An exposed arginine, flanked by two binder aspartates, stands out at this site on a VbhA domain-containing antitoxin protein from Polyangiaceae. The binder is a 64-residue minibinder. All structures here are predicted, and each change's effect is inferred from the modelled interface rather than measured.

Target: MRSKTETVAGLRRMLNEMLAARERGESAPRLSRTQGYMDGYMRALLDSGQVTRQELLEIVAVERARVSGPATAEIHPASLSA

Starting binder: PTFREQVYRLPDEEVVRLIGPGSPVLAELYAQSTSLEEKRIIIDFMIDAYPEFEEAAREALRRQ

A model of the two together, with the target as the first chain:
Amino acid sequence: MRSKTETVAGLRRMLNEMLAARERGESAPRLSRTQGYMDGYMRALLDSGQVTRQELLEIVAVERARVSGPATAEIHPASLSA
Amino acid sequence: PTFREQVYRLPDEEVVRLIGPGSPVLAELYAQSTSLEEKRIIIDFMIDAYPEFEEAAREALRRQ
């Protein structure tokens, strides 16, 4: 429903930030903070029943593939600096 | 075999132990999964997003 659509969008944004932060070479403390937020978000979604395990893992797989795609992967400025 | 392929072949209980420090949630999902595809999705994400997992997995493979 309304909250599920927003929930999935929120999960996708957080997954994207996590992968992008790793790609940007962010510091270990910053990566750890992002990892903690992601883990807490996933737990909340599963515990509330807003997503199933299968749905969550499908979203993870799709977002990982999108970050690897040329258009999505090149949005981040750091990936353009060499 | 590649690093990723070697990680896929680790015993499930060891993979769960390697995932746990970074993501207790993904460790639970891995432990509960009956699908090789789901397990590979989790491993792939852990490698890409969790440098500590990648390092720990490489150390585990050296002990094999």

That arginine is the target's R64, and the aspartates are the binder's D44 and D48. Below, changes are always in the binder, and the residues they touch are the target's. Each mutant is built on the best design so far.

The first mutant is D44Y+Y50P. D44 forms a salt bridge with R64, and Y50 rests against M18 and Q35. For this variant, predicted affinity falls relative to the start. Y44 reaches P70, A71 and E74 but gives up the salt bridge, while P50 loses M18. Either loss could be responsible, and neither change is kept.

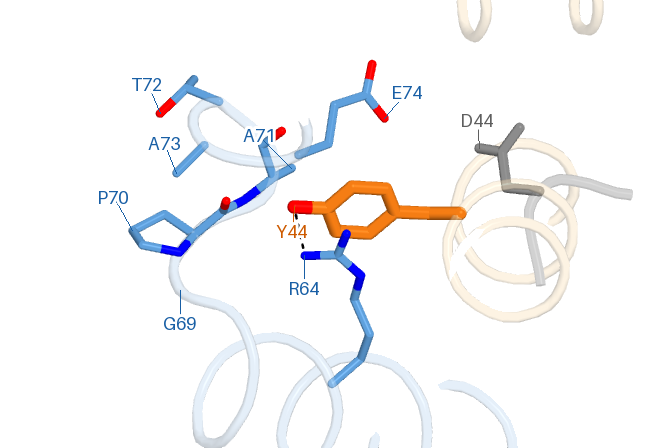
D44Y beside target R64, P70, A71 and E74, with the old side chain gray, the new one orange and target residues blue. In every panel, a dashed line is a polar contact in that particular model; a bond that most other predictions lack is treated as absent in the text.

The binder is changed by E28A+L29M+I41Y. E28 pairs with R43, L29 touches L46, R53 and L57, and I41 covers V60 and A61. What follows for predicted binding is severe impairment. The binder can't be placed reliably, so there are no new contacts to explain it.

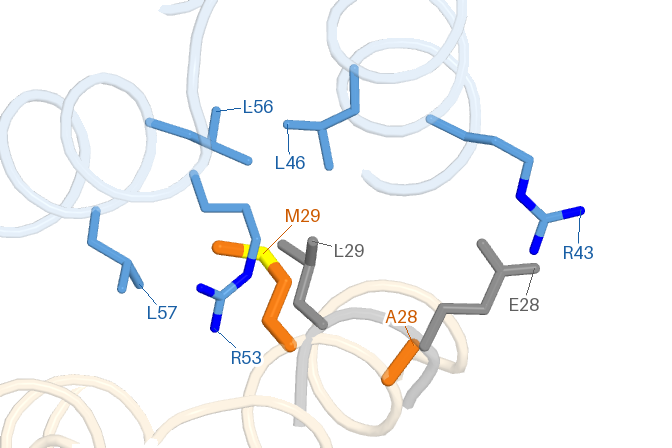
L29M and E28A near target R43, L46, R53 and L57.

E37R reverses the charge of a helix 4 residue with no consistent target partner. Following this change, the complex shows improved binding in the model. R37 makes a salt bridge with E58, so the likely gain is an opposite charge facing that acid. E37R is carried forward.

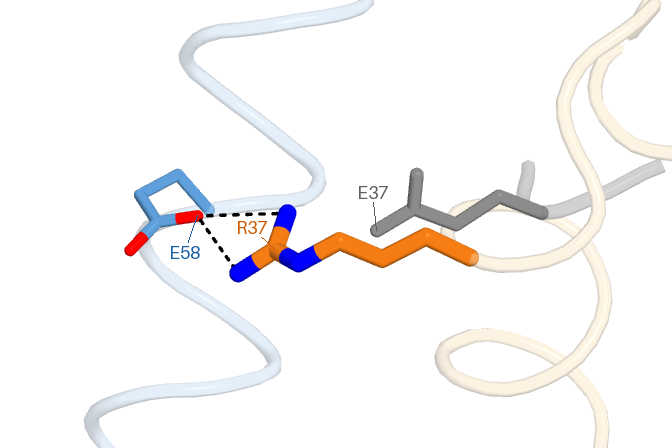
E37R with target E58.

It is through P51W that the binder is next modified, at a helix 5 proline lying against R22 and L31. Its predicted affinity falls. W51 retains both partners, adds target A28, and hydrogen bonds to target S32 and, through its backbone, Q35. These contacts don't explain the loss, and the proline stays.

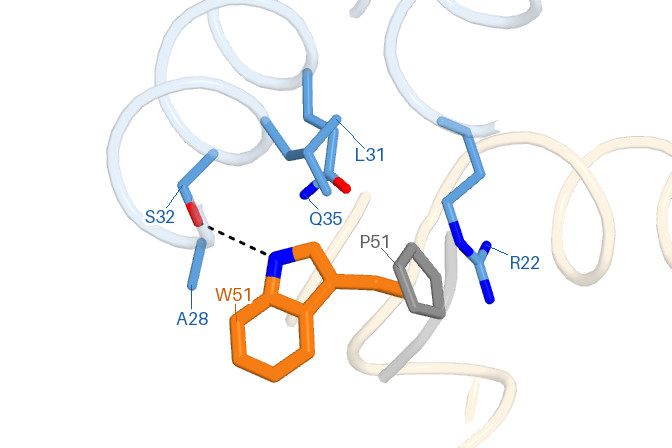
P51W among target R22, A28, L31, S32 and Q35.

In L26E+E38L+I41T, the outgoing L26 touches M42, E38 meets R53 and L57, and I41 sits against L57, V60 and A61. For this variant, computed affinity falls sharply, and no dependable bound arrangement emerges. Putting polar groups against nonpolar surface and removing the salt bridge to R53 are both plausible costs.

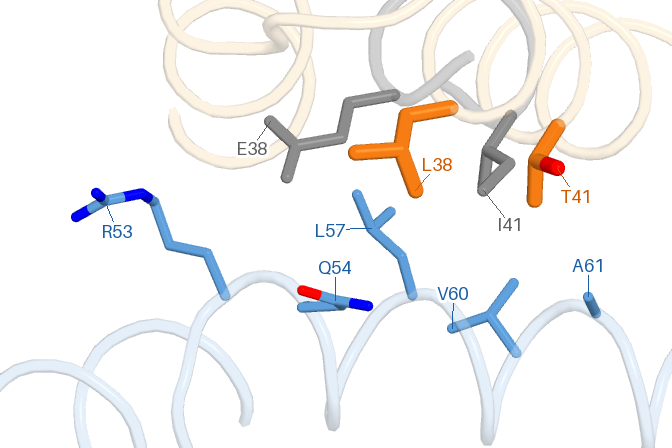
I41T and E38L near target R53, L57, V60 and A61.

The binder is changed by V25E, where the helix 3 valine contacts D39, M42 and R43. No net effect on binding is predicted. E25 keeps the backbone hydrogen bond to D39 and pairs with R43, but binder L29 slips off L57, perhaps cancelling the gain. V25 stays.

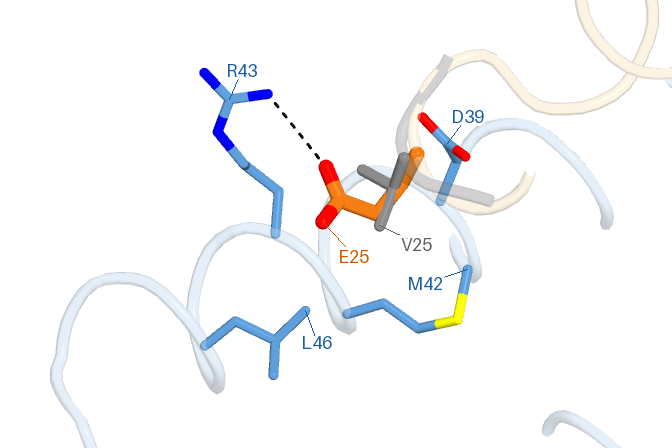
V25E beside target D39, M42, R43 and L46.

E5M+L29R+I41V alters E5, which has no regular partner, along with L29 (on L46, R53 and L57) and I41 (on L57, V60 and A61). Following these changes, modelled binding is greatly impaired. M5 finds no partner either, R29 leaves the leucines and puts positive charge beside R53, and V41 loses V60. Repulsion plus thinner hydrophobic contact is a reasonable reading.

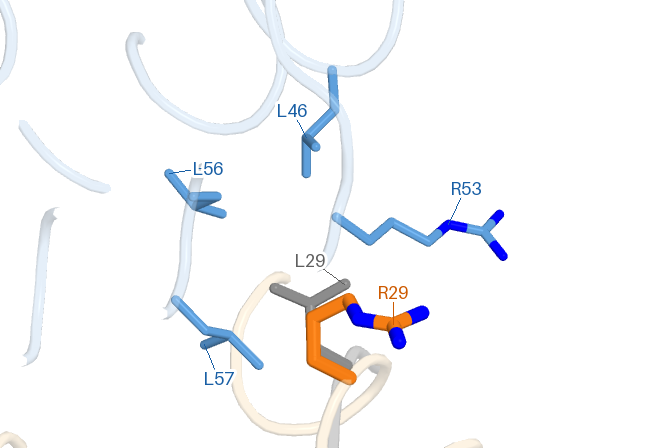
L29R near target L46, R53 and L57.

Through R4D, the binder gives up a helix 1 positive charge close to target R64. Its predicted affinity holds steady. D4 makes no lasting contact, which suggests the original repulsion matters little. The change isn't adopted.

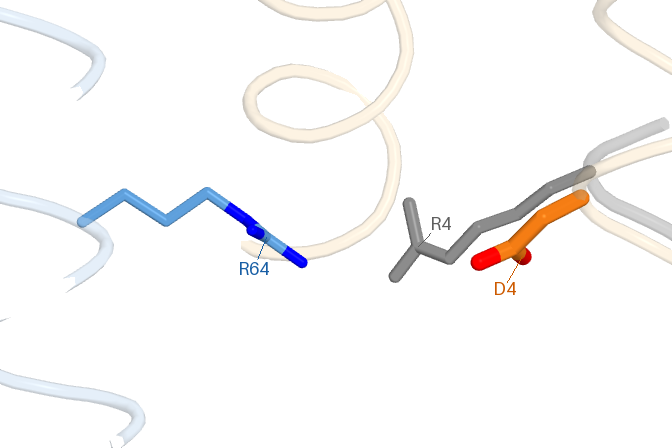
R4D with target R64.

F45L+A49G shrinks two helix 4 residues: F45 lies against L15, M18, L19 and V60, and A49 against M18. For this variant, expected affinity stays level. L45 keeps its partners except L19, and the G49 backbone hydrogen bonds to Q35. A smaller hydrophobe seems adequate in this pairing, but the best design so far is unchanged.

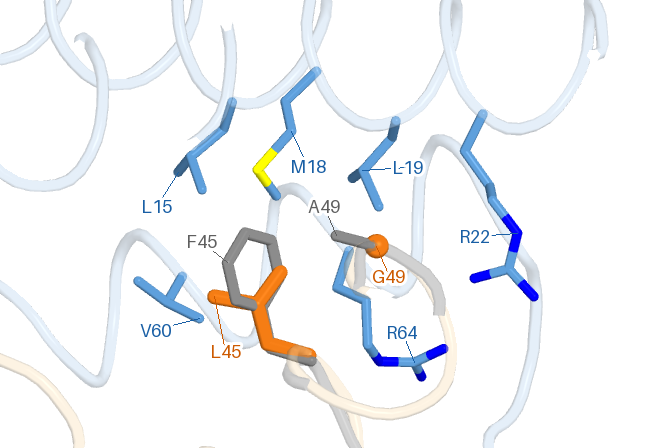
F45L and A49G beside target L15, M18, L19 and V60.

The binder is changed by L26F+Y50N. L26 touches only M42, while the loop residue Y50 touches M18 and Q35. What follows for predicted binding is enhancement. F26 spans M38, M42, L57 and V60, and N50 hydrogen bonds to Q35. The ring probably fills hydrophobic space that leucine can't reach, although the two effects aren't separated. Both changes are carried forward.

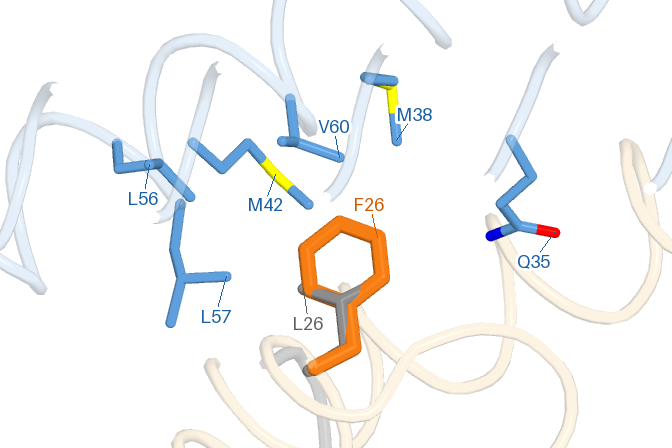
L26F among target M38, M42, L57 and V60.

L29F+I41V+D48W replaces L29 (on L46, R53 and L57), I41 (on L57, V60 and A61) and D48 (paired with R64). Following these changes, the complex shows much weaker predicted binding. F29 adds L56, V41 retains only A61, and W48 trades R64 for L19, E23, V67 and S68. The added bulk apparently can't repay the lost salt bridge and isoleucine contacts.

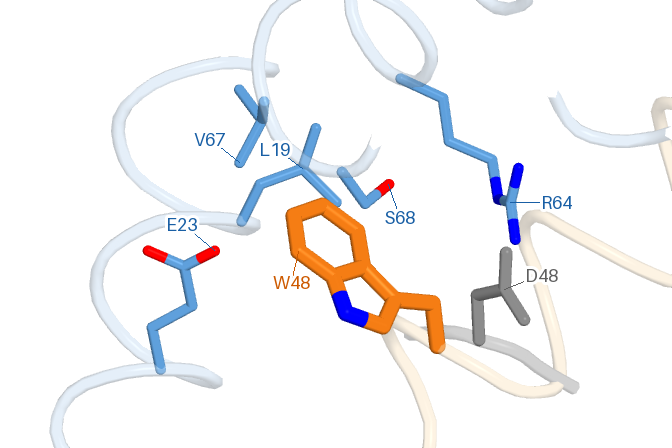
D48W near target L19, E23, R64, V67 and S68.

It is through V25E+P51E that the binder is modified next, with V25 on D39, M42 and R43, and P51 on target R22, A28 and L31. Its computed affinity falls. E25 again pairs with R43, while E51 holds only R22. Since V25E alone is neutral on an earlier design, losing the proline is the likelier cause.

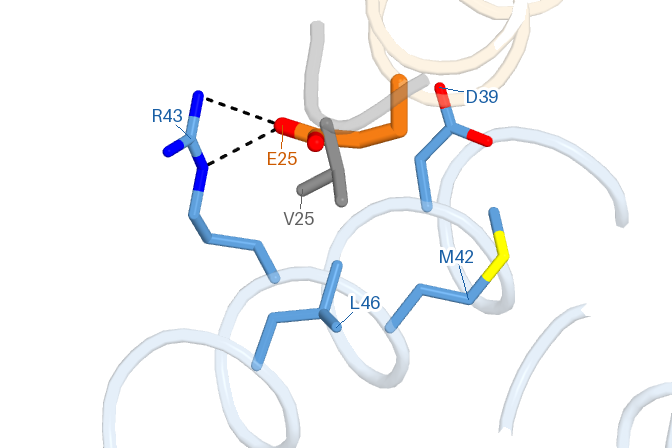
V25E with target D39, M42 and R43.

R37E+F45L+D48E alters the partners of E58 (R37) and R64 (D48), plus F45, which contacts L15, M18, L19, M38 and V60. For this variant, predicted affinity falls relative to the best design so far. E48 preserves its salt bridge and L45 most of the hydrophobic contact, but E37 lets go of E58. Undoing E37R is probably the main cost.

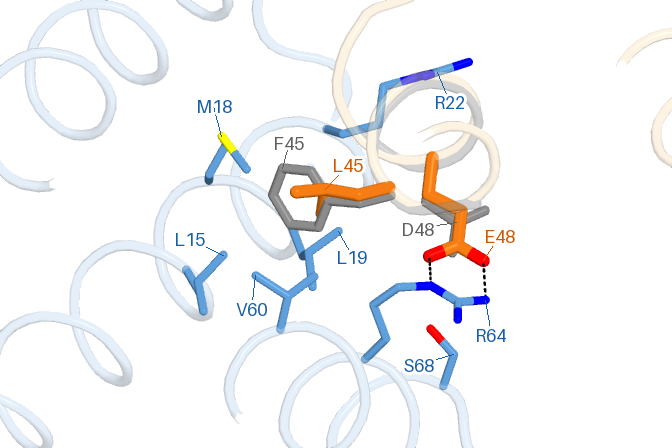
F45L and D48E near target L15, M18, L19, V60 and R64.

The binder is changed by Q32E, at a helix 3 glutamine that just grazes R53. The model shows no net effect on binding. E32 forms a salt bridge with R53, but such pairs often gain little when water competes for the charges. The change is set aside.

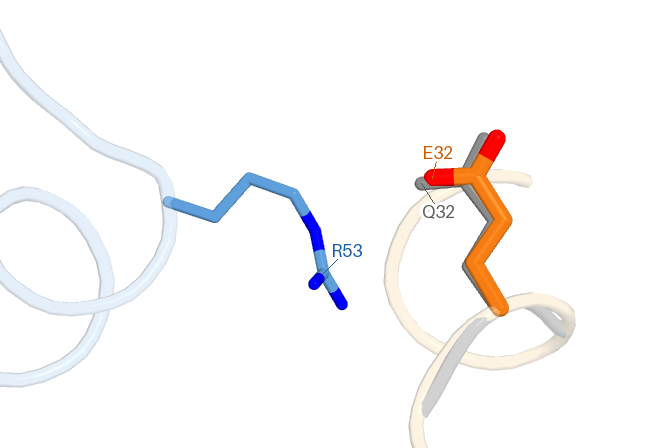
Q32E beside target R53, with the old binder laid onto the new pose.

F26L+R37F replaces the ring against M38, M42, L57 and V60, and the arginine paired with E58. Following these changes, modelled binding is impaired. L26 reaches only M42, and F37 has no stable partner. Each removes a contact that came with an earlier gain, so both may contribute.

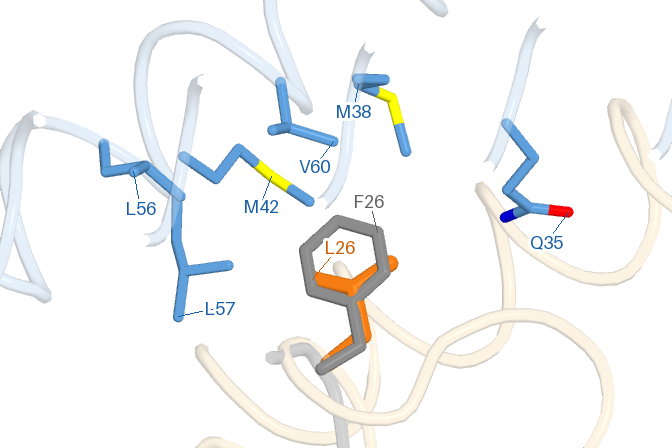
F26L among target M38, M42, L57 and V60.

Through E38T+I41F+D48Q, helix 4 is modified where E38 meets R53 and L57, I41 meets L57, V60 and A61, and D48 meets R64. Expected affinity falls. T38 and F41 reach the target's tail (S81, and I75 and L80, respectively), and Q48 hydrogen bonds to R64 and S68. These contacts likely don't make up for the salt bridges lost at binder positions 38, 48 and, indirectly, 44.

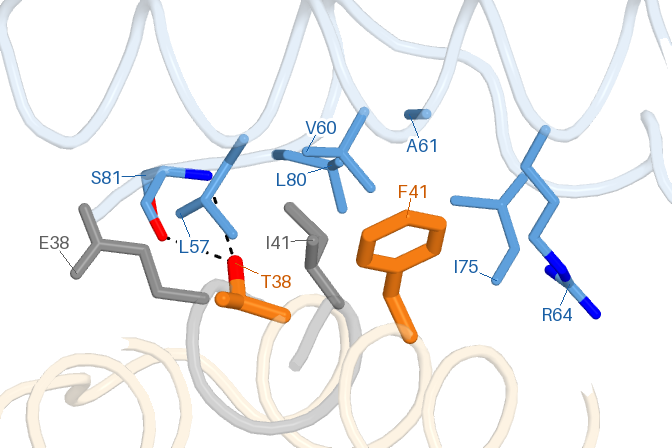
I41F and E38T near target L57, V60, A61, I75, L80 and S81.

V25R+D48Y+P51Q replaces V25 (on D39, M42 and R43), D48 (paired with R64) and P51 (on target R22, A28 and L31). For this variant, predicted affinity falls steeply. R25 sits by the similarly charged R43, Y48 touches R64 without a salt bridge, and Q51 loses regular contact. Any of these could hurt.

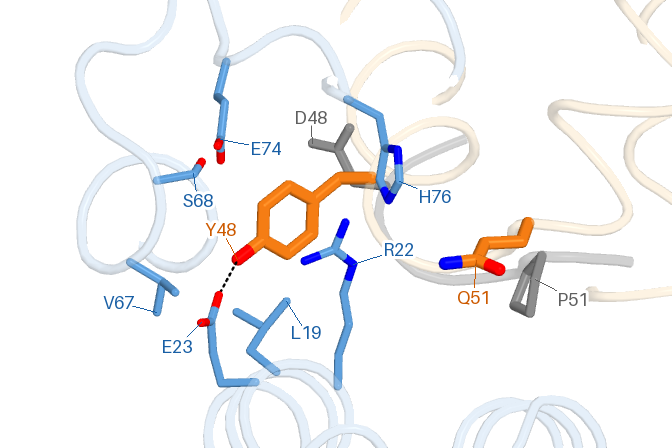
D48Y and P51Q near target L19, R22, E23, V67 and S68.

The binder is changed by P24K+Q32E+N50Y. P24 only brushes D39, Q32 does the same with R53, and N50 hydrogen bonds to Q35. What follows for computed binding is enhancement. The K24 backbone hydrogen bonds to D39, E32 pairs with R53, and Y50 again covers M18 and Q35. Q32E alone is neutral, so the gain presumably involves K24, Y50 or the combination. All three are kept.

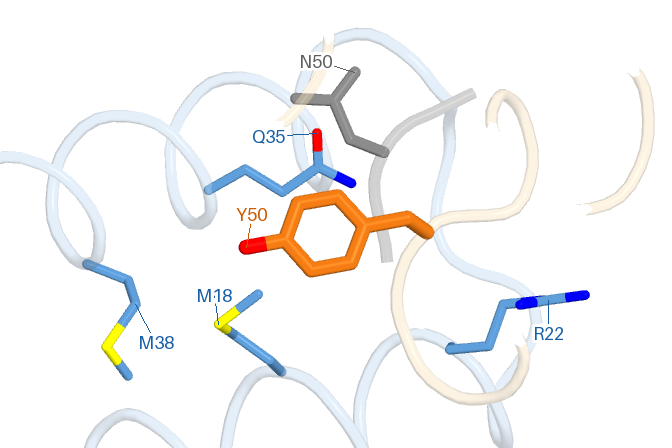
N50Y beside target M18, R22, Q35 and M38.

I47E+Y50W alters I47, whose backbone hydrogen bonds to R22, and the tyrosine on M18 and Q35. Following these changes, the complex shows greatly impaired binding in the prediction. E47 keeps the backbone bond, while W50 holds M18 but leaves Q35 for target L31 and S32. The larger ring may fit poorly, though the contacts don't account for so large a drop.

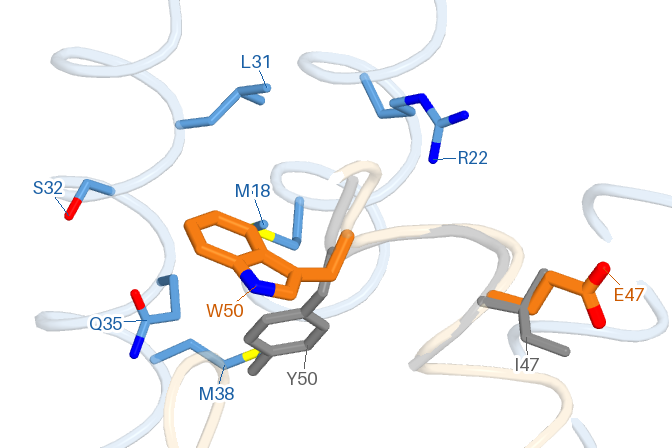
Y50W and I47E near target M18, R22, L31, S32 and Q35.

The overall best design is the starting binder with P24K+L26F+Q32E+E37R, position 50 having returned to tyrosine. Its interface is modelled with confidence, and it is predicted to bind far better than the start.

Final binder: PTFREQVYRLPDEEVVRLIGPGSKVFAELYAESTSLREKRIIIDFMIDAYPEFEEAAREALRRQ

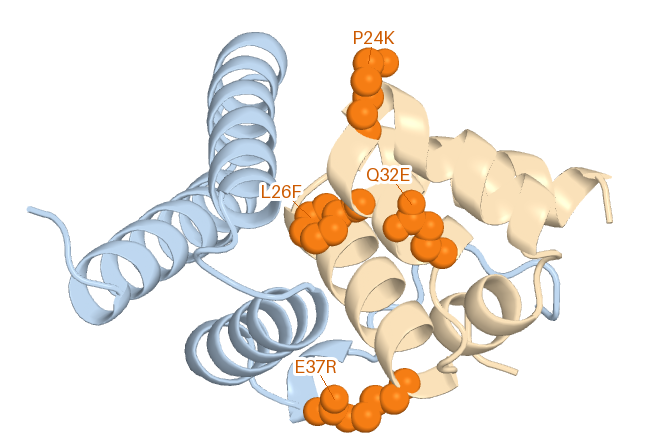
The final complex, with the target pale blue, the binder pale orange and side chains that differ from the start as orange spheres.

Against this target, the predictions favor a hydrophobic center bordered by complementary charges. Binder V25, F26, L29, I41, I42 and F45 cover the target's nonpolar surface around M18, M42, L57 and V60. Phenylalanine looks preferable at 26, while 45 can tolerate leucine, at least alongside A49G. Every mutant that replaces L29 or I41 fares worse, though neither is changed alone. At the edge near target M18, Q35 and L31, the favored binder residues are Y50 and the compact P51.

Among the charges, the clearest predicted gain comes from arginine at binder position 37, facing target E58. The favored design also sets acids against the target's arginines: D44 and D48 at R64, E28 at R43, E32 at R53 and E54 at R22. An extra salt bridge is no guarantee, as V25E and Q32E show on their own.

The predictions argue against positive charges beside target R43 or R53, polar residues in the hydrophobic center, and giving up the R64 salt bridges, although that evidence comes from combined changes. They also discourage adding large aromatics at the rim, where touching more of the target can still mean weaker predicted binding.